# Questions and answers on a minibinder for a Halobacteriales DUF5615 protein

The target is a DUF5615 domain-containing protein from Halobacteriales, and the binder is a 73-residue minibinder.

Target sequence: MKLLCDEHVPPAVANALRGEGIDAASLSEELGSGTKDTDLLDYAAKREYIILTNDTDFVGETGHAGILYYDDQQVSPRELAGAIRNVDDRLPDEELVDRTLFVPDGWV

Starting binder, the first reference: NIMIVIDLENKKQAKEATRRIAELAREEGLKLTLIQPSKIKDEDGRELAIIDLPFESEKGDKFRIRLIFPKNN

Predicted structure:
């Protein structure tokens, strides 16, 4: 699993993901600050990044390698990373193509 | 509504079963819709992970395959 964290994802979440052995890249490190949602979608799709986001505008989008959506900005970084570890342990990446999963949700 | 339940030994088997089931479903023209995770405890208090794989045919027929396996394996 190769994740691209959007600019609003806290660094503590990206660090927790790496602690779980998940390849997590930061959008601001890849494209710089202020990247538009459409540019993020295009960048991620071309590189087969699964997007981690809190932005509802991504929910239900197609033409991507997968979207992991969390609704609570106060979510524990450990809880979110653990749920995403559970997604990666159970689902092949190809099943995430054009799909939005809600995390942590029942992935705990 | 039809549900098939598959008991698996570990999470590695669950990932491979999901891959195989999805491949076969695509060959049969079935669409995998919303994947639903959950968990239960067995009689010994051990946590079991559940992945529900819901499918829909072109005619709108719906069924699901439930994978059950040990959470910490």
């Amino acid at each position: 699993m190769k994740l691209l964290c959007d600019e609003h994802v806290p660094p503590a979440v990206a660090n927790a993901l790496r602690g779980e052995g998940i390849d997590a890249a930061s959008l601001s490190e890849e494209l710089g600050s202020g990247t538009k949602d459409t540019d993020l979608l295009d960048y991620a799709a071309k590189r087969e990044y699964i997007i981690l986001t809190n932005d509802t505008d991504f929910v239900g989008e197609t033409g991507h390698a997968g979207i992991l959506y969390y609704d609570d900005q106060q979510v524990s970084p450990r809880e979110l990373a653990g749920a995403i570890r559970n997604v990666d342990d159970r689902l092949p990446d190809e099943e995430l193509v054009d799909r939005t999963l809600f995390v942590p949700d029942g992935w705990v | 509504n039809i549900m098939i339940v598959i008991d698996l030994e570990n999470k590695k088997q669950a990932k491979e079963a999901t891959r195989r089931i999805a491949e076969l479903a695509r060959e049969e023209g079935l669409k995998l819709t919303l994947i639903q995770p959950s968990k239960i405890k067995d009689e010994d208090g051990r946590e079991l992970a559940i992945i529900d794989l819901p499918f829909e045919s072109e005619k709108g027929d719906k069924f699901r395959i439930r994978l059950i396996f040990p959470k910490n394996n």

The structures described here, and every gain or loss in binding, are a computer model's predictions; none has been observed in an experiment.

## Strand 2 and the first helix

What happens when P37, on the binder's strand 2, becomes asparagine in the variant P37N?

Result: P37N is strongly disfavored by the calculation, and the starting design remains the reference. There, P37 packs against the target's G106 and W107. With N37 the model no longer settles on a reliable placement, so there are no new contacts to read. A likely reason is that asparagine offers a polar group where proline gave a nonpolar surface to the W107 ring.

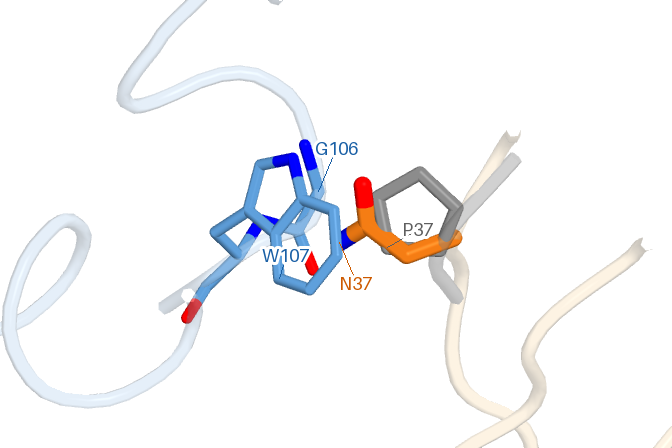
Close-up of P37N beside target residues G106 and W107, with the old side chain in gray, the new one in orange and the target in blue. These views use one predicted model apiece and draw its polar contacts as dashes; the discussion ignores those that don't recur across predictions.

What does the mutation A14T do on the binder's helix 1?

Result: The calculation neither favors nor disfavors A14T, and the reference stays as it is. A14 only grazes the target's R90, and T14 does the same. Threonine is slightly larger and adds a hydroxyl, but the model shows no new contact from either feature, which fits the unchanged prediction.

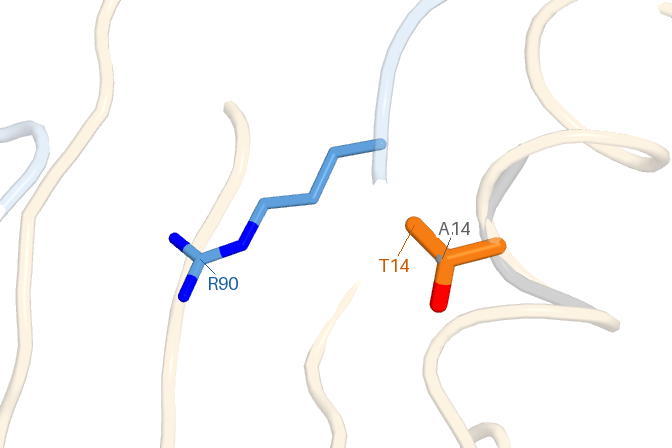
Close-up of A14T near target residue R90.

K15 also sits on helix 1. How does the variant K15E, which swaps its positive charge for a negative one, fare?

Result: K15E is strongly disfavored by the calculation, so K15 stays in the reference. The lysine side chain hydrogen-bonds to the backbone of the target's D88, forms a salt bridge with D88, and packs along D89, R90, L91 and P92. The model finds no dependable pose for E15. Charge is the probable problem, since glutamate would repel the acidic D88 and D89.

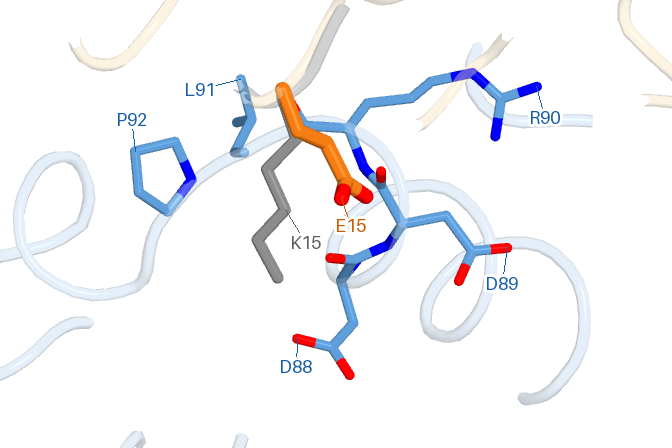
Close-up of K15E, laid onto the earlier design's pose, with target residues D88, D89, R90, L91 and P92.

## The loop before strand 2, and the acidic side of the helix

In the loop leading to strand 2, what follows from replacing L32 with asparagine, as L32N?

Result: L32N comes out level with the reference, which is kept. L32 uses its backbone to hydrogen-bond with the target's R99, and N32 still has a hydrogen bond to R99. Around it, the binder's T18 gains packing on L91 while T33 loses its own backbone hydrogen bond to R99. The gain and the loss may roughly cancel.

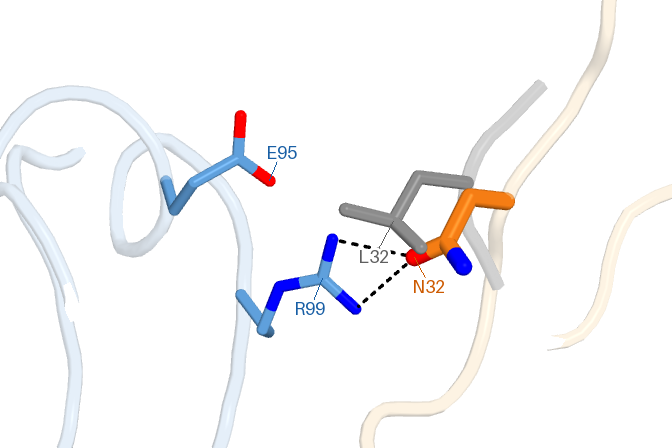
Close-up of L32N with target residues E95 and R99.

Can a shorter, uncharged side chain serve at helix position 15, as in K15V?

Result: K15V is strongly disfavored by the calculation, and the reference does not change. The lysine's hydrogen bond and salt bridge to D88, and its packing across D89 to P92, have no modelled replacement, because the pose is no longer reliable. Valine can offer nonpolar contact, but it has neither the charge nor the reach of lysine, which probably explains the drop.

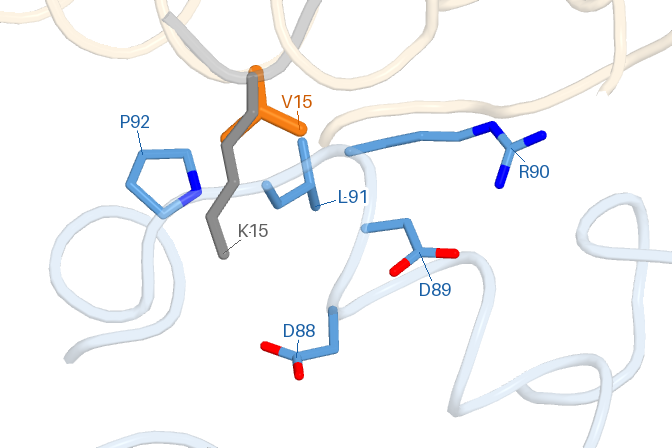
Close-up of K15V, laid onto the earlier design's pose, with target residues D88, D89, R90, L91 and P92.

What if two positions change together, K11 on helix 1 and F69 on strand 4, in the variant K11V/F69Y?

Result: The pair is strongly disfavored by the calculation, and neither mutation is carried forward. In the reference, K11 packs on the target's D89 and forms a salt bridge with it, while F69 packs on R90. The model gives no trustworthy pose for V11 or Y69. Losing the positive charge opposite D89 is a plausible cause, but this variant alone cannot divide the blame between the two.

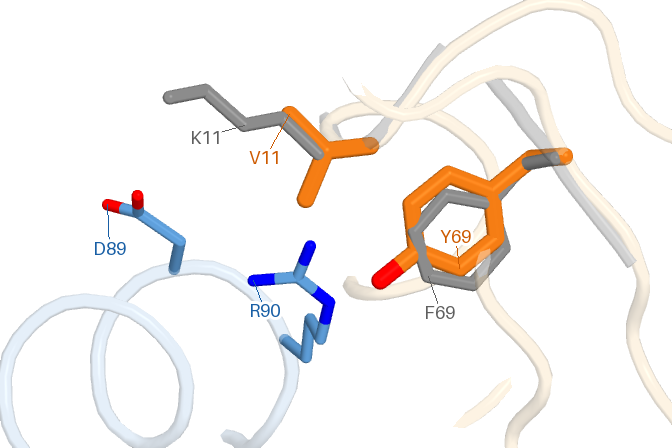
Close-up of K11V/F69Y, laid onto the earlier design's pose, with target residues D89 and R90.

And K15S/R26K, which changes two basic residues on helix 1 at once?

Result: K15S/R26K is strongly disfavored by the calculation, so both original residues stay. K15 holds D88 and packs on its neighbors, as described above, and R26 forms a salt bridge with the target's E95. Neither S15 nor K26 has a dependable modelled contact. Serine is short and uncharged, whereas K26 keeps its positive charge, so K15S looks the likelier culprit, though the two are not separated here.

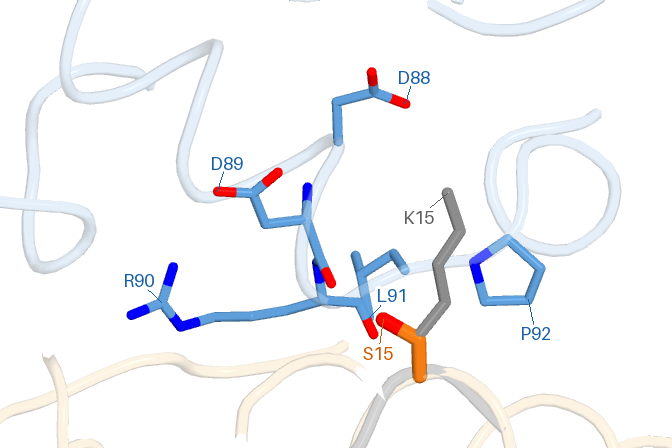
Close-up of K15S, laid onto the earlier design's pose, with target residues D88, D89, R90, L91 and P92.

How does K11 respond on its own to a reversed charge, in the variant K11D?

Result: K11D is strongly disfavored by the calculation, and K11 remains in the reference. K11 both packs on D89 and pairs with its opposite charge. With D11 in place, the model loses confidence in the pose. Two aspartates facing each other should repel, which is the simplest reading.

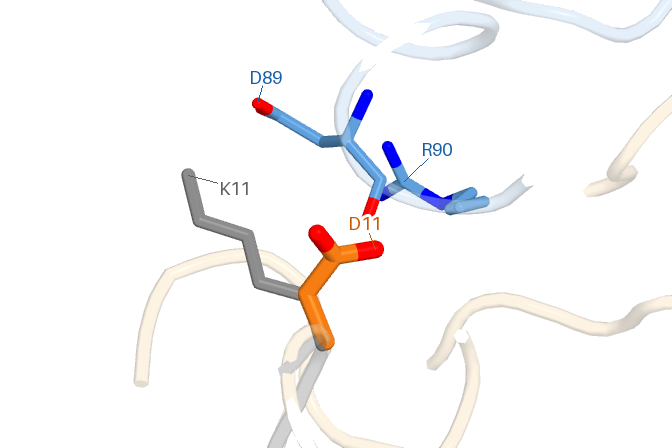
Close-up of K11D, laid onto the earlier design's pose, with target residues D89 and R90.

## Strand 2 and the target's tail

On strand 2, what does the mutation K39H do near the end of the target chain?

Result: K39H is strongly favored by the calculation and becomes the new reference. K39 makes only slight contact with the target's V108, whereas H39 packs on it. The binder's K71 also gains packing on V108, but gives up its side-chain hydrogen bond to the V108 backbone, and K15 loses its salt bridge with D88. Histidine's flatter, less charged ring may suit the nonpolar V108 better than lysine does. The size of the gain goes beyond what these mixed contacts explain.

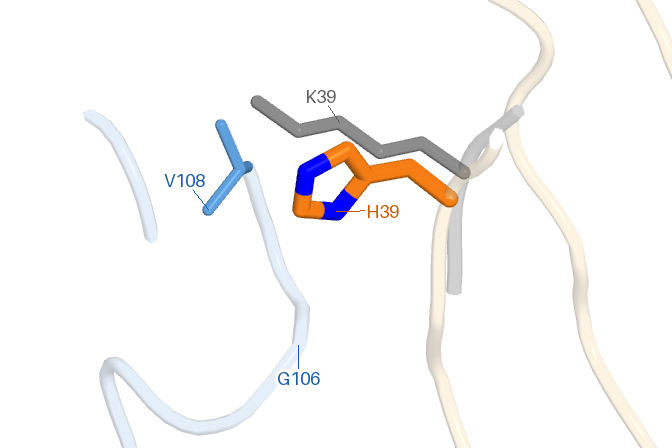
Close-up of K39H with target residues G106 and V108.

With H39 in the reference, can K15 become methionine, a long side chain without charge, in K15M?

Result: K15M is strongly disfavored by the calculation, and the reference keeps K15. That lysine still hydrogen-bonds to the D88 backbone and packs on R90, L91 and P92, although its salt bridge is absent from this model. No reliable pose is found for M15. Methionine keeps much of lysine's length, so the missing charge and hydrogen-bonding ability are the likely loss.

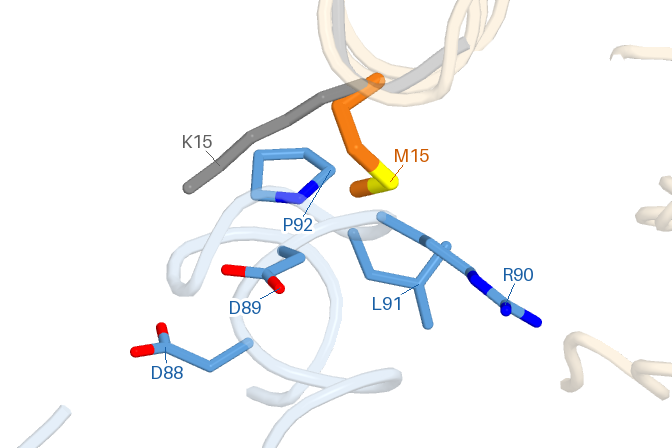
Close-up of K15M, laid onto the earlier design's pose, with target residues D88, D89, R90, L91 and P92.

What do two neighboring mutations on strand 2 do together, in the variant Q36K/P37G?

Result: Q36K/P37G is favored by the calculation, and both mutations enter the reference. Q36 has no steady contact with the target, and K36 only brushes W107. P37's packing on G106 and W107 shrinks to a light touch at G37. Meanwhile K71 recovers its hydrogen bond to the V108 backbone and loses its packing there. These contacts do not clearly explain the gain, and the variant does not show which mutation brings it.

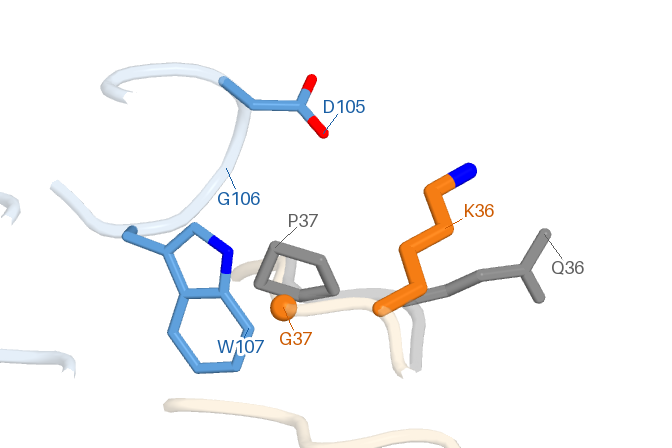
Close-up of Q36K/P37G with target residues D105, G106 and W107.

## Strands 3 and 4, facing R90

A49 lies on strand 3. What comes of making it asparagine, as A49N?

Result: A49N is strongly disfavored by the calculation, leaving the reference unchanged. A49 barely meets the target's R90, so little direct contact is at stake, yet the model has no confident placement once N49 is there. Perhaps the small alanine matters for the room it leaves, and a larger polar side chain is poorly accommodated.

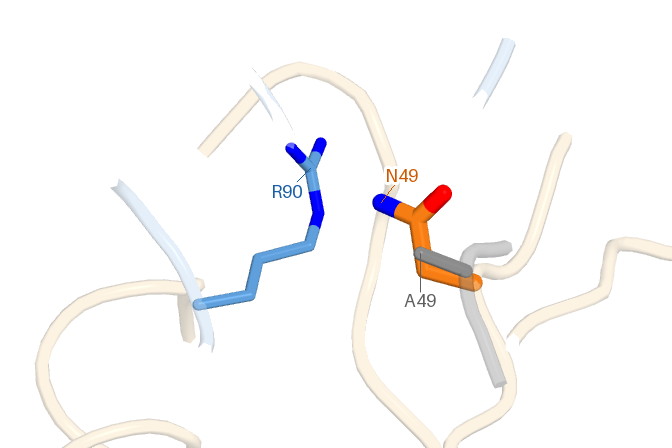
Close-up of A49N near target residue R90.

How does K15R/F69I fare, with one basic residue exchanged for another on helix 1 and an aromatic one replaced on strand 4?

Result: K15R/F69I is strongly disfavored by the calculation, and neither mutation is kept. This is puzzling, because R15 packs on R90, L91 and P92 as K15 does, forms a salt bridge with D88, and hydrogen-bonds to the backbones of D88 and L91. I69 still packs on R90, as F69 does. The one listed loss is the binder's I51 packing on L91. The contacts do not account for so large a drop, nor say which mutation causes it.

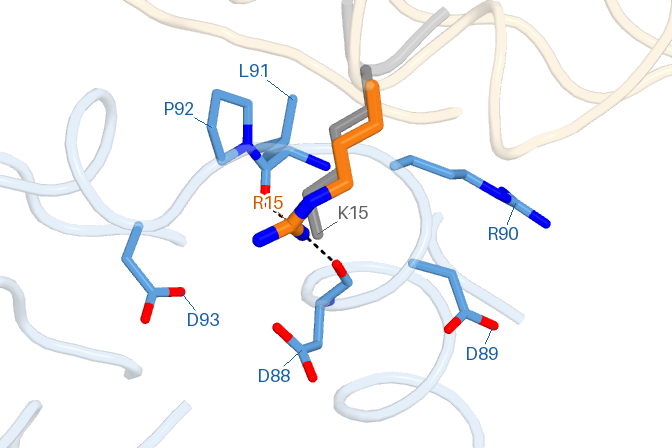
Close-up of K15R with target residues D88, D89, R90, L91, P92 and D93.

What about a much larger side chain at I51 on strand 3, in I51W?

Result: I51W is strongly disfavored by the calculation, so I51 stays. The isoleucine packs against the target's R90, L91 and W107. Tryptophan is also largely nonpolar, but the model cannot place the variant with confidence. Size is the probable obstacle: a side chain already in contact with three residues may have no space to grow.

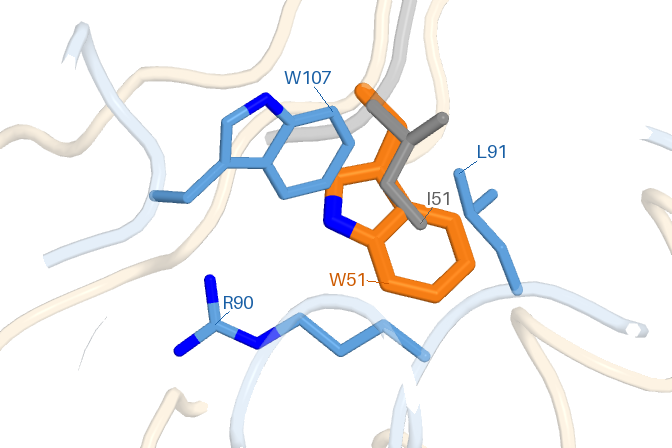
Close-up of I51W, laid onto the earlier design's pose, with target residues R90, L91 and W107.

## Helix 1 against L91, and the loop near R99

What does T18V change on helix 1?

Result: T18V is favored by the calculation and joins the reference. T18 packs on the target's P92, while V18 packs on both P92 and L91. Valine is close to threonine in size but replaces the hydroxyl with a methyl group, which should suit these two nonpolar neighbors.

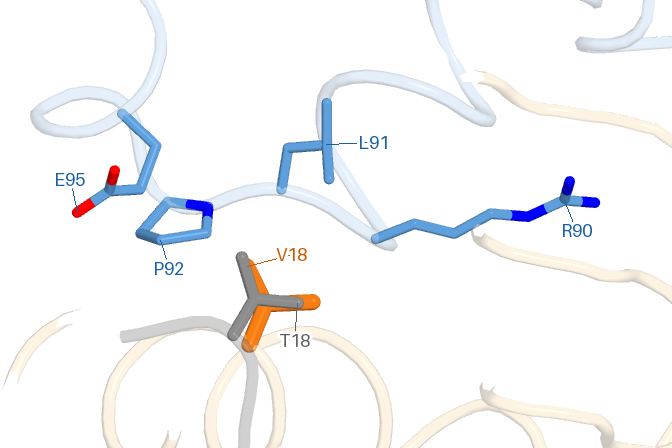
Close-up of T18V with target residues R90, L91, P92 and E95.

And L34D, which puts an acidic side chain in the loop before strand 2?

Result: L34D is favored by the calculation and is carried forward. Both L34 and D34 only skim the target's R99, and T33 loses its backbone hydrogen bond to that residue. The negative charge near a positive one may help, but no salt bridge is modelled, so this explanation is tentative.

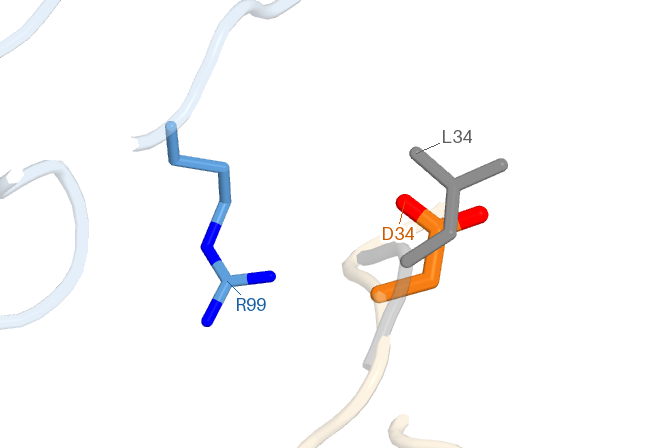
Close-up of L34D near target residue R99.

## The design that results

Which design is the overall best? It is the one carrying T18V, L34D, Q36K, P37G and K39H, predicted to bind far better than the starting design, with a confident modelled interface.

Final binder: NIMIVIDLENKKQAKEAVRRIAELAREEGLKLTDIKGSHIKDEDGRELAIIDLPFESEKGDKFRIRLIFPKNN

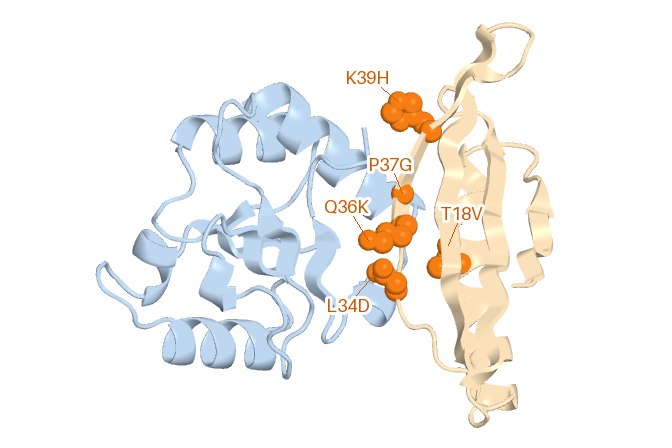
The whole final complex, with the target in pale blue, the binder in pale orange and the side chains that differ from the start as orange spheres.

## What this target wants from a binder

What do the predictions favor along helix 1? They favor basic residues facing the target's acidic ones. K15 is the clearest case: E, V and M each fail there alone, and S and R fail in company with another mutation. In the final model K15 bonds to D88 and packs on D89, L91 and P92. K11 should stay positive opposite D89, since aspartate fails alone. R19 and R26 pair with E94 and E95, though neither is tested alone. Between them, position 18 favors a nonpolar side chain against L91 and P92, while A14 tolerates threonine.

What suits the strands? Near R90, the predictions favor keeping A49 small and I51 no larger than it is. F69 packs on R90, but its two replacements are tested only alongside other mutations, so its own needs remain open. On strand 2, histidine is preferred to lysine at 39. Asparagine at 37 is to be avoided, while glycine is accepted together with K36.

And the loop facing R99? L32 can become asparagine at no predicted cost, and aspartate is favored at 34. I35, which is never varied, packs on L91, R99 and W107 and is reasonably left alone.